# An antibody Fv against a Rothia single-stranded DNA-binding protein

The surface covered by this Fv was a stretch of β-strands and loops, with a short piece of helix at one edge, on the single-stranded DNA-binding protein from Rothia. It mixed acidic and basic side chains with exposed hydrophobic ones.

Target sequence: MGNLADDPVLRYGPDGKAWVSGRIIENKKDRYDPITKTWVKNENKLVLSYKLSGALAEHFAQSAKKGQRWVITGDLVTREFEKDGVRRSMTEIIGTDAAASVMFGTTSFTRASSGHH

Starting Fv: VH: EVQLQESGPSLVKPSQTLSLTCSVTGDSDSSHEVSWIRKFPGNKLEYMGYIDYDGDTSYHPSLKSRISITRDTSKNQYYLQLNSVTTEDTATYYCASDPKSVWGAGTTVTVSS VL: DIVLTQSPATLSVTPGDSVSLSCRASQSVSNVLHWYQQKSHESPRLLIKYASIRESGIPSRFSGSGSGTDFTLSINSVETEDFGMYFCQQERTQVWTFGGGTKLEIK

Structure prediction before any mutation:
Amino acid sequence: MGNLADDPVLRYGPDGKAWVSGRIIENKKDRYDPITKTWVKNENKLVLSYKLSGALAEHFAQSAKKGQRWVITGDLVTREFEKDGVRRSMTEIIGTDAAASVMFGTTSFTRASSGHH
Amino acid sequence: EVQLQESGPSLVKPSQTLSLTCSVTGDSDSSHEVSWIRKFPGNKLEYMGYIDYDGDTSYHPSLKSRISITRDTSKNQYYLQLNSVTTEDTATYYCASDPKSVWGAGTTVTVSS
Amino acid sequence: DIVLTQSPATLSVTPGDSVSLSCRASQSVSNVLHWYQQKSHESPRLLIKYASIRESGIPSRFSGSGSGTDFTLSINSVETEDFGMYFCQQERTQVWTFGGGTKLEIK
């Protein structure tokens, strides 16, 4: 769970399947120090890549904006690749569902259209 | 608030390479997806391509043989290179995070002898 | 490529009139169609996304409708600041395309 780093960008592959990718940022919670009776700020961030596909990607792209708080559920996958001559790895969520958080705001719901080509 | 600004030459000769820079300011703590779009004389808009957060590119098929989009994330700069230009490449060039988001102000490039 | 045909090419109106701008796609784009305004010497500004969703900060006099191949941008009671070019754009396919534009001008 965290805040979206950027507006989602919806894309379609050659097979007509929708997908979206992006990054989600979680600021770690501050912790209370019971000895000093003060809150200690946690300045670390967790940044995680996500991918959504199909109808979920289409609905997410229409619903989400940069800075909004979202929950993305799915499978953590680590992939290895070479970029600019350097071996790299990336861990990402292959998302199976996404939900807007109402901790700091309100939402509205519109049922998706059932018809298409 | 994110701002994009295009820069580069206003005049390029046929057969040369057009090189433009997009500078991103106002949000220094995240990488961006950057798209390039151009507007021809007569108000026709053409989506040229993009570079994503990972540095992967996708190009319009009609341009794929002569376009290159690159970046320098340490400078928050994104680059368009269009090889072997003709007078048909005369246009106003825009960078944007995508067409539905923030656009730069545009820079006009004339291709002429 | 999907061709987007906008009509009319030019629409001359008096402030206070209500108008409709048409965008027709050569094949279905579902609801993945967006509307932009571009005034002289400015970059395009998003008005409506996904056929009918008004972008934040856009006046309520702008609305969009349609799906599939036929789309409409409506401006209820045109204001002097609304004159300029209007473009539709589709993102339903790998090759994103724009319409040729409608010029909204003062009568």

All structures and binding changes here came from a computational model judging predicted interfaces, and none was measured. Numbering is sequential along each chain; binder residues carry VH or VL, and residues without a chain label belong to the target. Each variant was built on and compared with the template, the best design up to that point.

## VH D27T/Y50K/D56N and VL Y50E

This variant was predicted to lose a great deal of affinity. VH D27 and VH D56 had formed salt bridges with K66 and K83, VH Y50 had rested against R11, and VL Y50 had covered L10, A61 and Q62. With both acids neutralized and both rings replaced by charges, the Fv could not be placed reliably, and no single change could be blamed.

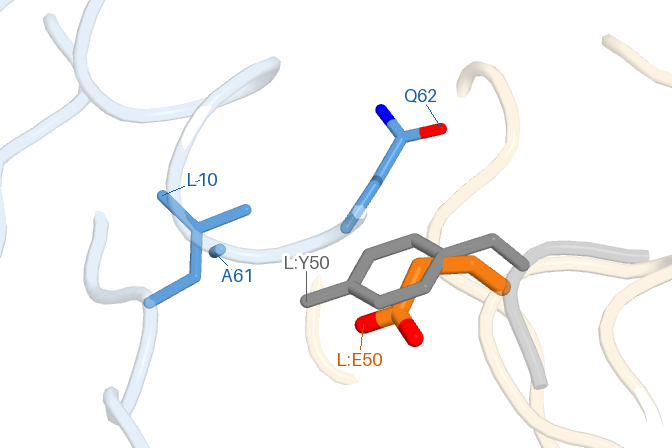
VL Y50E laid onto the template's pose near L10, A61 and Q62, with the old side chain gray, the new one orange and target residues blue. Throughout, dashed lines are the polar contacts of just the one model drawn; the description keeps to bonds found in a majority of the models.

## VH S31F/D56V and VL R92P/W96F

By prediction, this variant may well have bound far less tightly than the template. VH S31 had made a backbone hydrogen bond with R23, VH D56 had paired with K83, VL R92 had leaned on Y12, and VL W96 had lain over V9 and R11. No dependable pose emerged. Losing the acid, shrinking the ring or constraining CDR-L3 with proline could each have contributed.

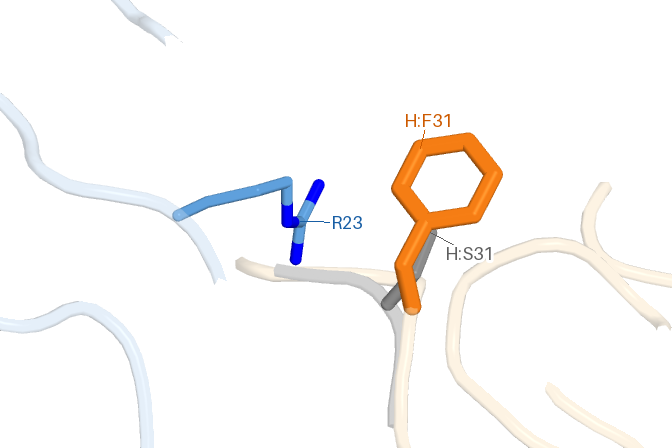
VH S31F laid onto the template's pose beside R23.

## VH E33L/D54Y/G55E and VL Q94F

The computed outcome was a large loss of binding. The changes removed the salt bridges from VH E33 to R11 and VH D54 to R79, added a side chain where VH G55 had grazed K83, and replaced VL Q94 against G13 and P14. The pose became uncertain, so their separate effects could not be read.

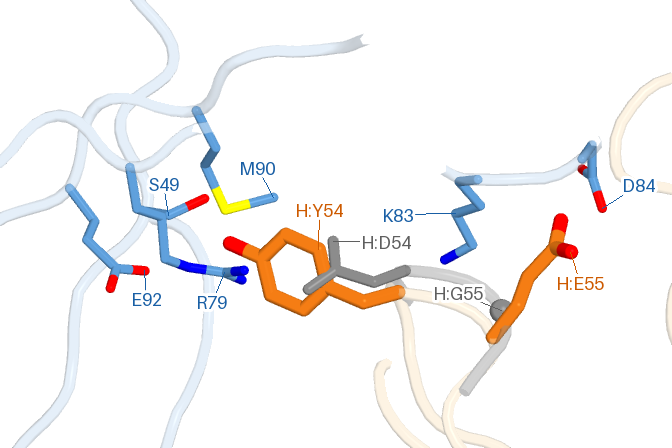
VH D54Y/G55E laid onto the template's pose near R79, K83 and M90.

## VH D54E/D98W

This variant was expected to lose affinity. VH D54 had bridged to R79 and touched M90, while VH D98 had sat against V9. Glutamate kept the charge with a longer reach, and tryptophan added considerable bulk to a short CDR-H3. Crowding was plausible, but the model was too uncertain to show it.

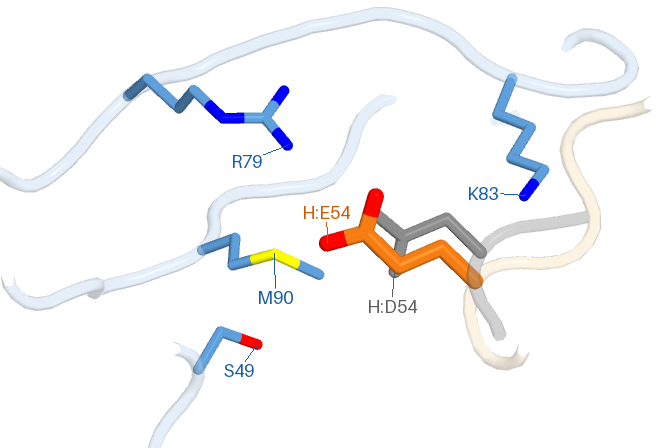
VH D54E near R79, K83 and M90.

## VH P99A

Taken alone, VH P99A may well have tightened binding, according to the prediction, and it became the template. The proline had made no consistent contact, whereas alanine brushed D7, P8 and V9. VH D98 also came near the like-charged D6. These contacts hardly explained the gain; perhaps releasing the proline's backbone constraint let CDR-H3 settle against the target loop.

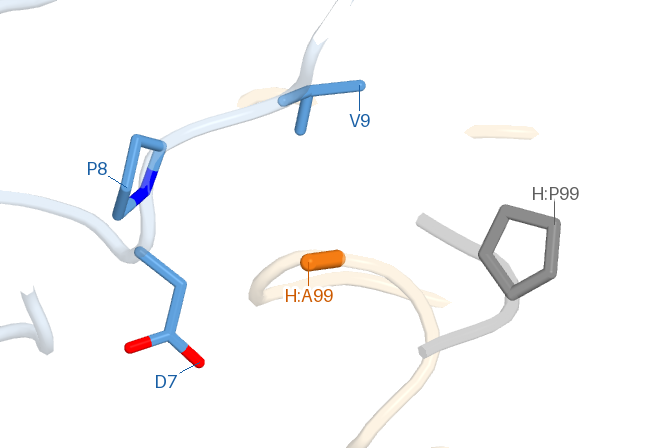
VH P99A near D7, P8 and V9, with the old binder laid onto the new pose.

## VH Y53L/D54E and VL S56L/R92L

The predicted outcome was a severe loss of binding. VH Y53 had lain along S21, G22 and R23, hydrogen bonding to the G22 backbone, and VH D54 had contacted K83 and M90. VL S56 had hydrogen bonded to K65, and VL R92 had rested on Y12. Leucine side chains cannot form hydrogen bonds, which may have mattered, but no trustworthy pose was available to check.

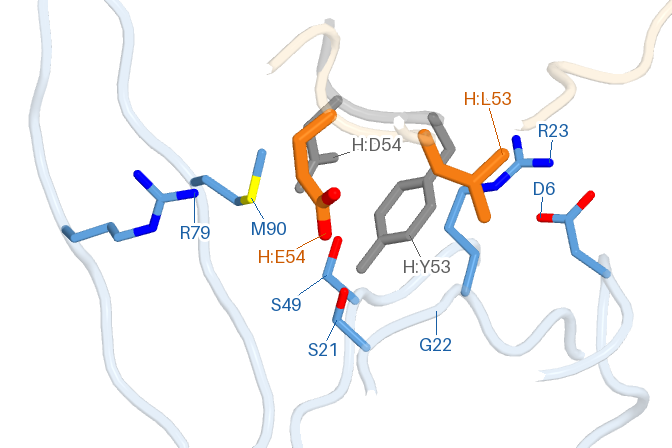
VH Y53L/D54E laid onto the template's pose near G22, R23, R79 and M90.

## VH S31W/D56E and VL Y50M/I53W

This variant was predicted to lose much of its affinity. Tryptophans replaced VH S31 beside R23 and VL I53 against Q62, methionine replaced the ring over L10, A61 and Q62, and the acid paired with K83 was lengthened. The binding mode was unresolved. The large rings may simply have had too little room.

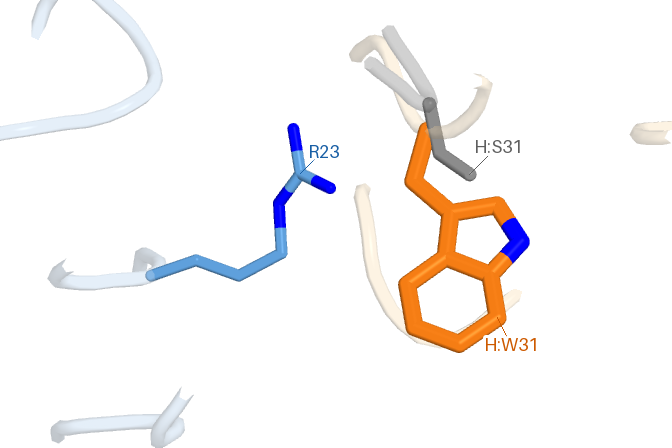
VH S31W laid onto the template's pose beside R23.

## VH H32K and VL E91T

In the model, this pair may well have bound more tightly, and both changes were carried forward. VH H32 had only skimmed D6, and the lysine lay near the like-charged R23. VL T91 touched L10 and Y12 as lightly as the glutamate had.

The surroundings shifted more. VH D29 took over from VH S31 in backbone hydrogen bonding with R23, and VH D98 replaced VH E33 as the partner of R11, leaving D6, against which VH A99 now sat. That rearrangement, or the removal of an acid near hydrophobic L10, could have helped; the two changes were not separated.

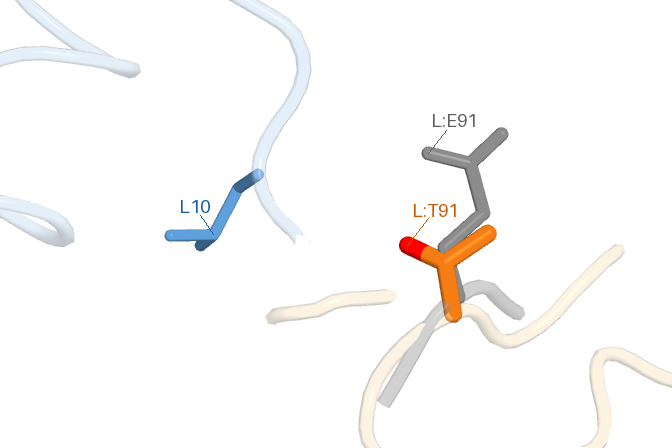
VL E91T beside L10.

## VH D54F and VL Q94H

The modelled outcome was no real change in binding, and the template stayed. Phenylalanine lay against R79 and M90, giving up the salt bridge to R79 but also the repulsion from E92. VL H94 covered G13 and P14 as glutamine had. Although some heavy-chain contacts with G22 and R23 lapsed, the result suggested that the acid at VH 54 was dispensable.

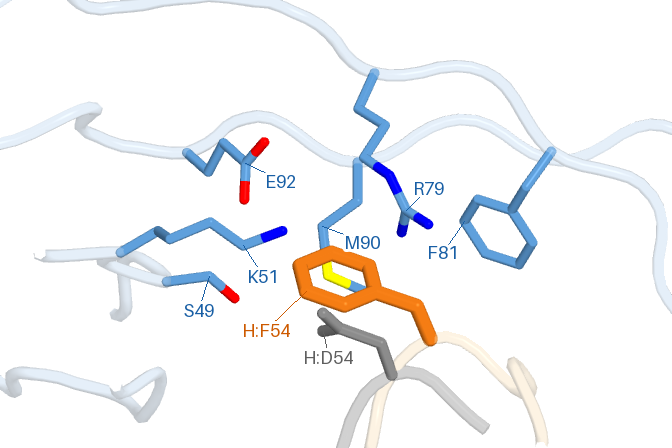
VH D54F near R79, F81, M90 and E92.

## VL S56E/T93V

This variant was expected to lose affinity sharply. VL E56 lay against K65, which serine had just reached, but formed no salt bridge. VL V93 lost the threonine's faint contact with Y12. Elsewhere, VL Q94 left G13, VH D29 lost its hydrogen bond with R23, and VL I53 met Q62. These modest shifts did not explain so large a loss.

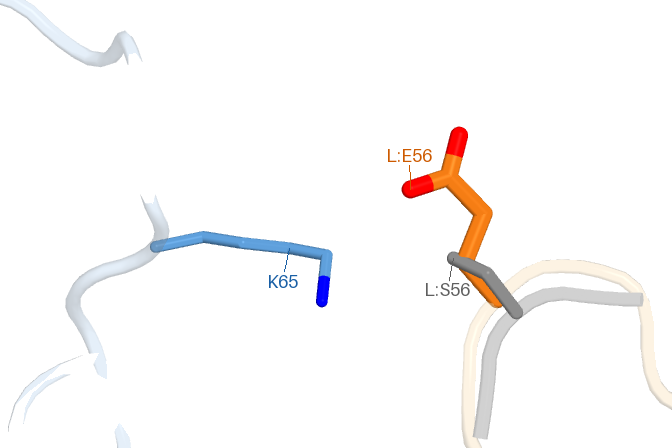
VL S56E beside K65.

## VH D27L and VL R92T

As modelled, this pair may well have bound less tightly than the template. VH L27 had no steady contact where aspartate had bridged to K66, and VL T92 only grazed Y12, which the long arginine had lain against. The hydrogen bond between VH D29 and R23 also went. Each change gave up an interaction, so either could have been responsible.

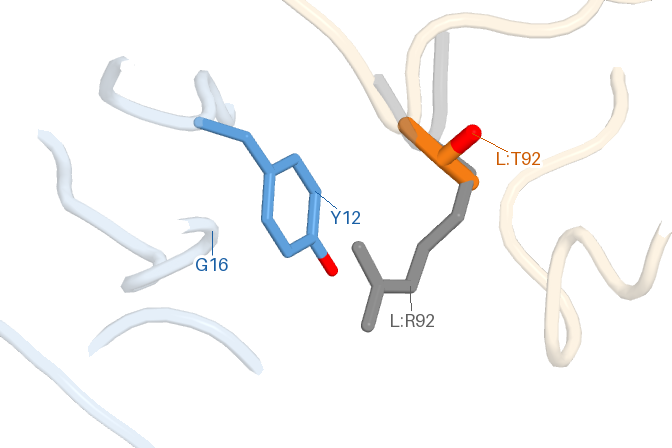
VL R92T near Y12 and G16.

## VH Y53H

The predicted outcome was essentially unchanged binding, and the template was kept. Histidine preserved the contact with G22 and R23, exchanging the tyrosine's hydrogen bond to D6 for bonds to S21 and the G22 backbone. VH S30 gained a backbone hydrogen bond with R23. Either polar ring apparently suited this patch of strand.

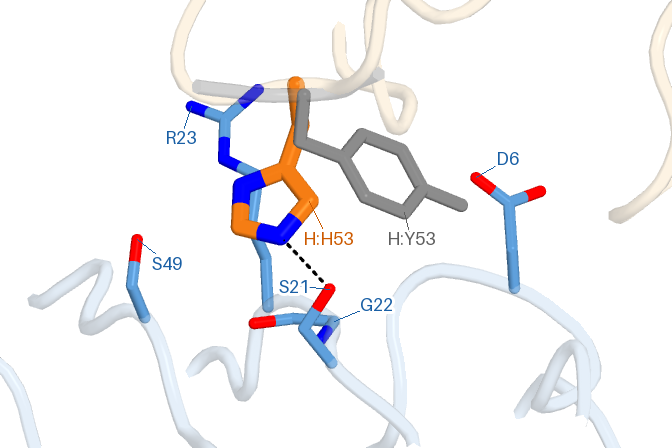
VH Y53H near D6, S21, G22 and R23.

## VH Y50K

This variant was predicted to lose affinity. Lysine still lay against R11, but it put a positive charge where the arginine had met an aromatic ring. New contacts from VH S30 to R23 and VL I53 to Q62 did not compensate. Repulsion and the loss of the ring were the likely causes, and may also have contributed in the first variant.

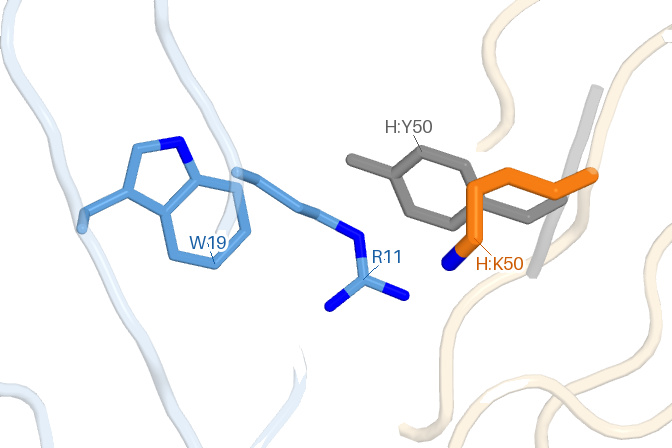
VH Y50K near R11 and W19.

## VL Q94N/W96R

By the model's estimate, this pair may well have bound more weakly. VL N94 kept the contact with G13 and P14. VL R96 hydrogen bonded to the L10 backbone, but gave up the tryptophan's cover of V9 and R11 and brought another positive charge near R11. VH E33 regained its salt bridge there, to no net benefit. The arginine was the likelier culprit, though it was not tested alone.

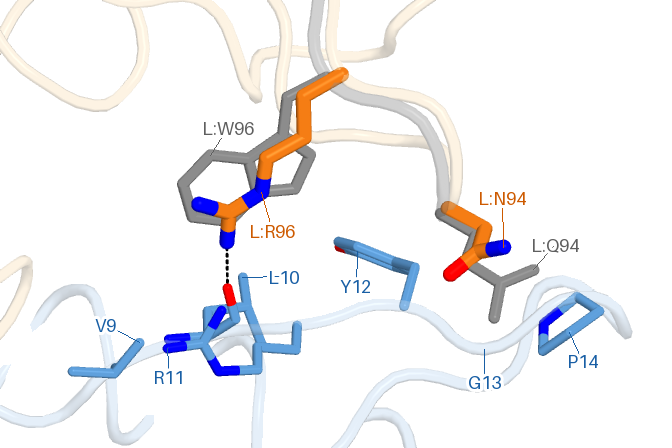
VL Q94N/W96R near V9, L10, R11, G13 and P14.

## VH S30G/Y53H/D54G/K100L

The computed outcome was a gain in binding, and this variant became the template. VH G30 lost the serine's light contacts, and VH H53 lay against D6, G22 and R23. VH G54 shed both the R79 salt bridge and the E92 repulsion. VH L100 made no steady contact, where lysine had paired with D6 but sat near K66.

Meanwhile, VH D27 and VH D29 formed salt bridges with R23, and VH S31 hydrogen bonded to it, while VH D98 left V9 and R11. The glycines may have let the loops close around R23. Since VH Y53H alone had been neutral, the gain probably needed some of the other changes.

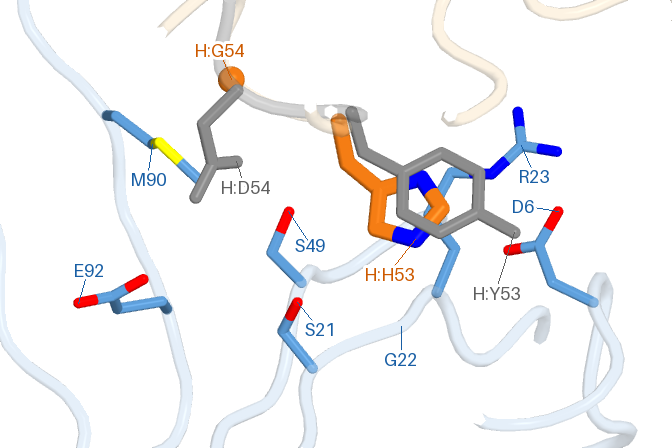
VH Y53H/D54G near D6, G22, R23, M90 and E92.

## VL T93S/V95T

This variant was expected to keep the template's affinity, and it was not adopted. Neither position made steady contact with the target before or after, so these conservative changes had little to act on.

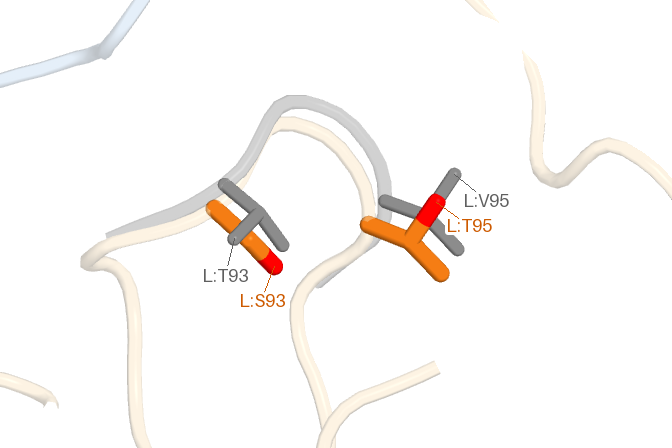
VL T93S/V95T, with no target residue close enough to be drawn.

## VL V95T

Taken alone, VL V95T may well have bound as tightly as the template in the prediction, and it too was left out. Threonine is about the size of valine, and its hydroxyl found no target partner.

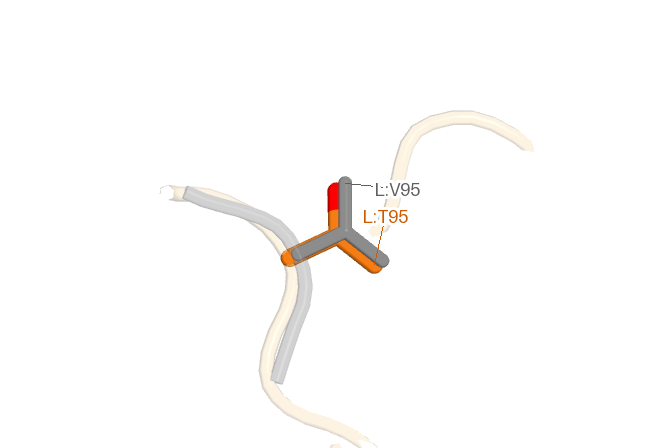
VL V95T, with no target residue close enough to be drawn.

## VH D27Q/K32I/E33W and VL R92V

The predicted outcome was a heavy loss of binding. The changes removed the salt bridges from VH D27 to R23, VH K32 to D6 and VH E33 to R11, and shortened the side chain against Y12. The Fv had no reliable placement. The lost charge pairs probably outweighed any relief from nearby like charges.

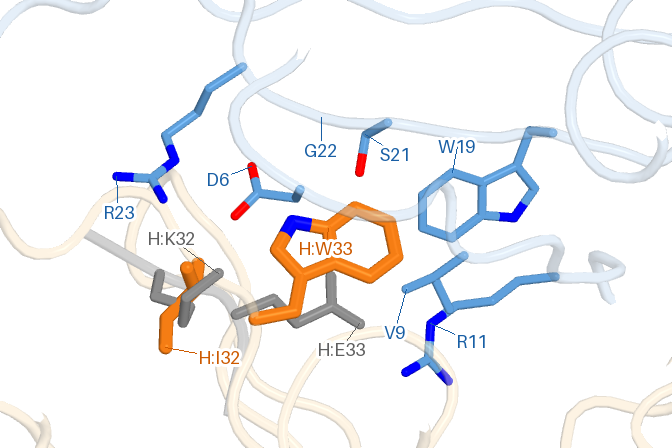
VH K32I/E33W laid onto the template's pose near D6, R11 and R23.

## The resulting design

The best design carried VH S30G/H32K/Y53H/D54G/P99A/K100L and VL E91T. It had a confidently modelled interface and was predicted to bind far better than the starting Fv.

Final Fv: VH: EVQLQESGPSLVKPSQTLSLTCSVTGDSDGSKEVSWIRKFPGNKLEYMGYIDHGGDTSYHPSLKSRISITRDTSKNQYYLQLNSVTTEDTATYYCASDALSVWGAGTTVTVSS VL: DIVLTQSPATLSVTPGDSVSLSCRASQSVSNVLHWYQQKSHESPRLLIKYASIRESGIPSRFSGSGSGTDFTLSINSVETEDFGMYFCQQTRTQVWTFGGGTKLEIK

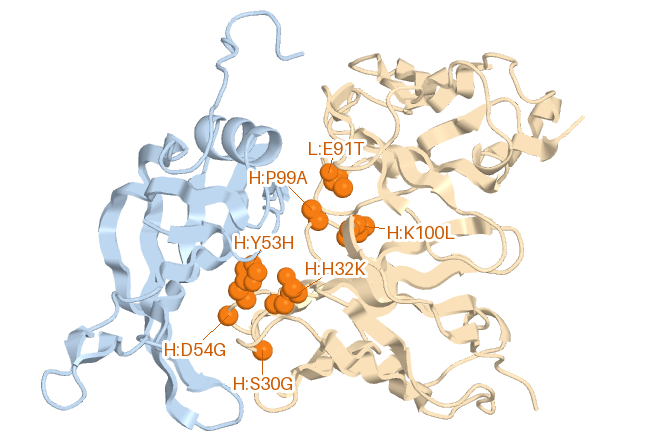
The whole final complex, with the target pale blue, the binder pale orange and side chains that differ from the start as orange spheres.

## What the target wanted from a binder

The predictions favored acidic and polar partners around R23, supplied by VH D27, D29 and S31, with a polar ring, tyrosine or histidine, at VH 53. At R11 they favored the aromatic faces of VH Y50 and VL W96, supported by VH E33 and a hydrogen bond from VH Y47. Along the D6 to V9 loop, VH K32 paired with D6, VH S101 hydrogen bonded to D7, and alanine did better than proline at VH 99. Nearby, VH D98 bridged to K66.

On the light-chain side, the favored design kept VL Y50 over L10, A61 and Q62, VL E55 paired with K65, and the long VL R92 against Y12. Every variant altering VL Y50 or VL R92 fared worse, though always with other changes present. VH 54 needed no acid, and VL 93 and 95 tolerated conservative changes.

The clearest thing to avoid was a positive charge in place of a ring beside R11. The predictions also went against removing several salt bridges at once and against combinations that put tryptophan into CDR-H1 or CDR-H3. The predicted gains came with mostly smaller side chains, which appeared to let the existing loops fit the surface better.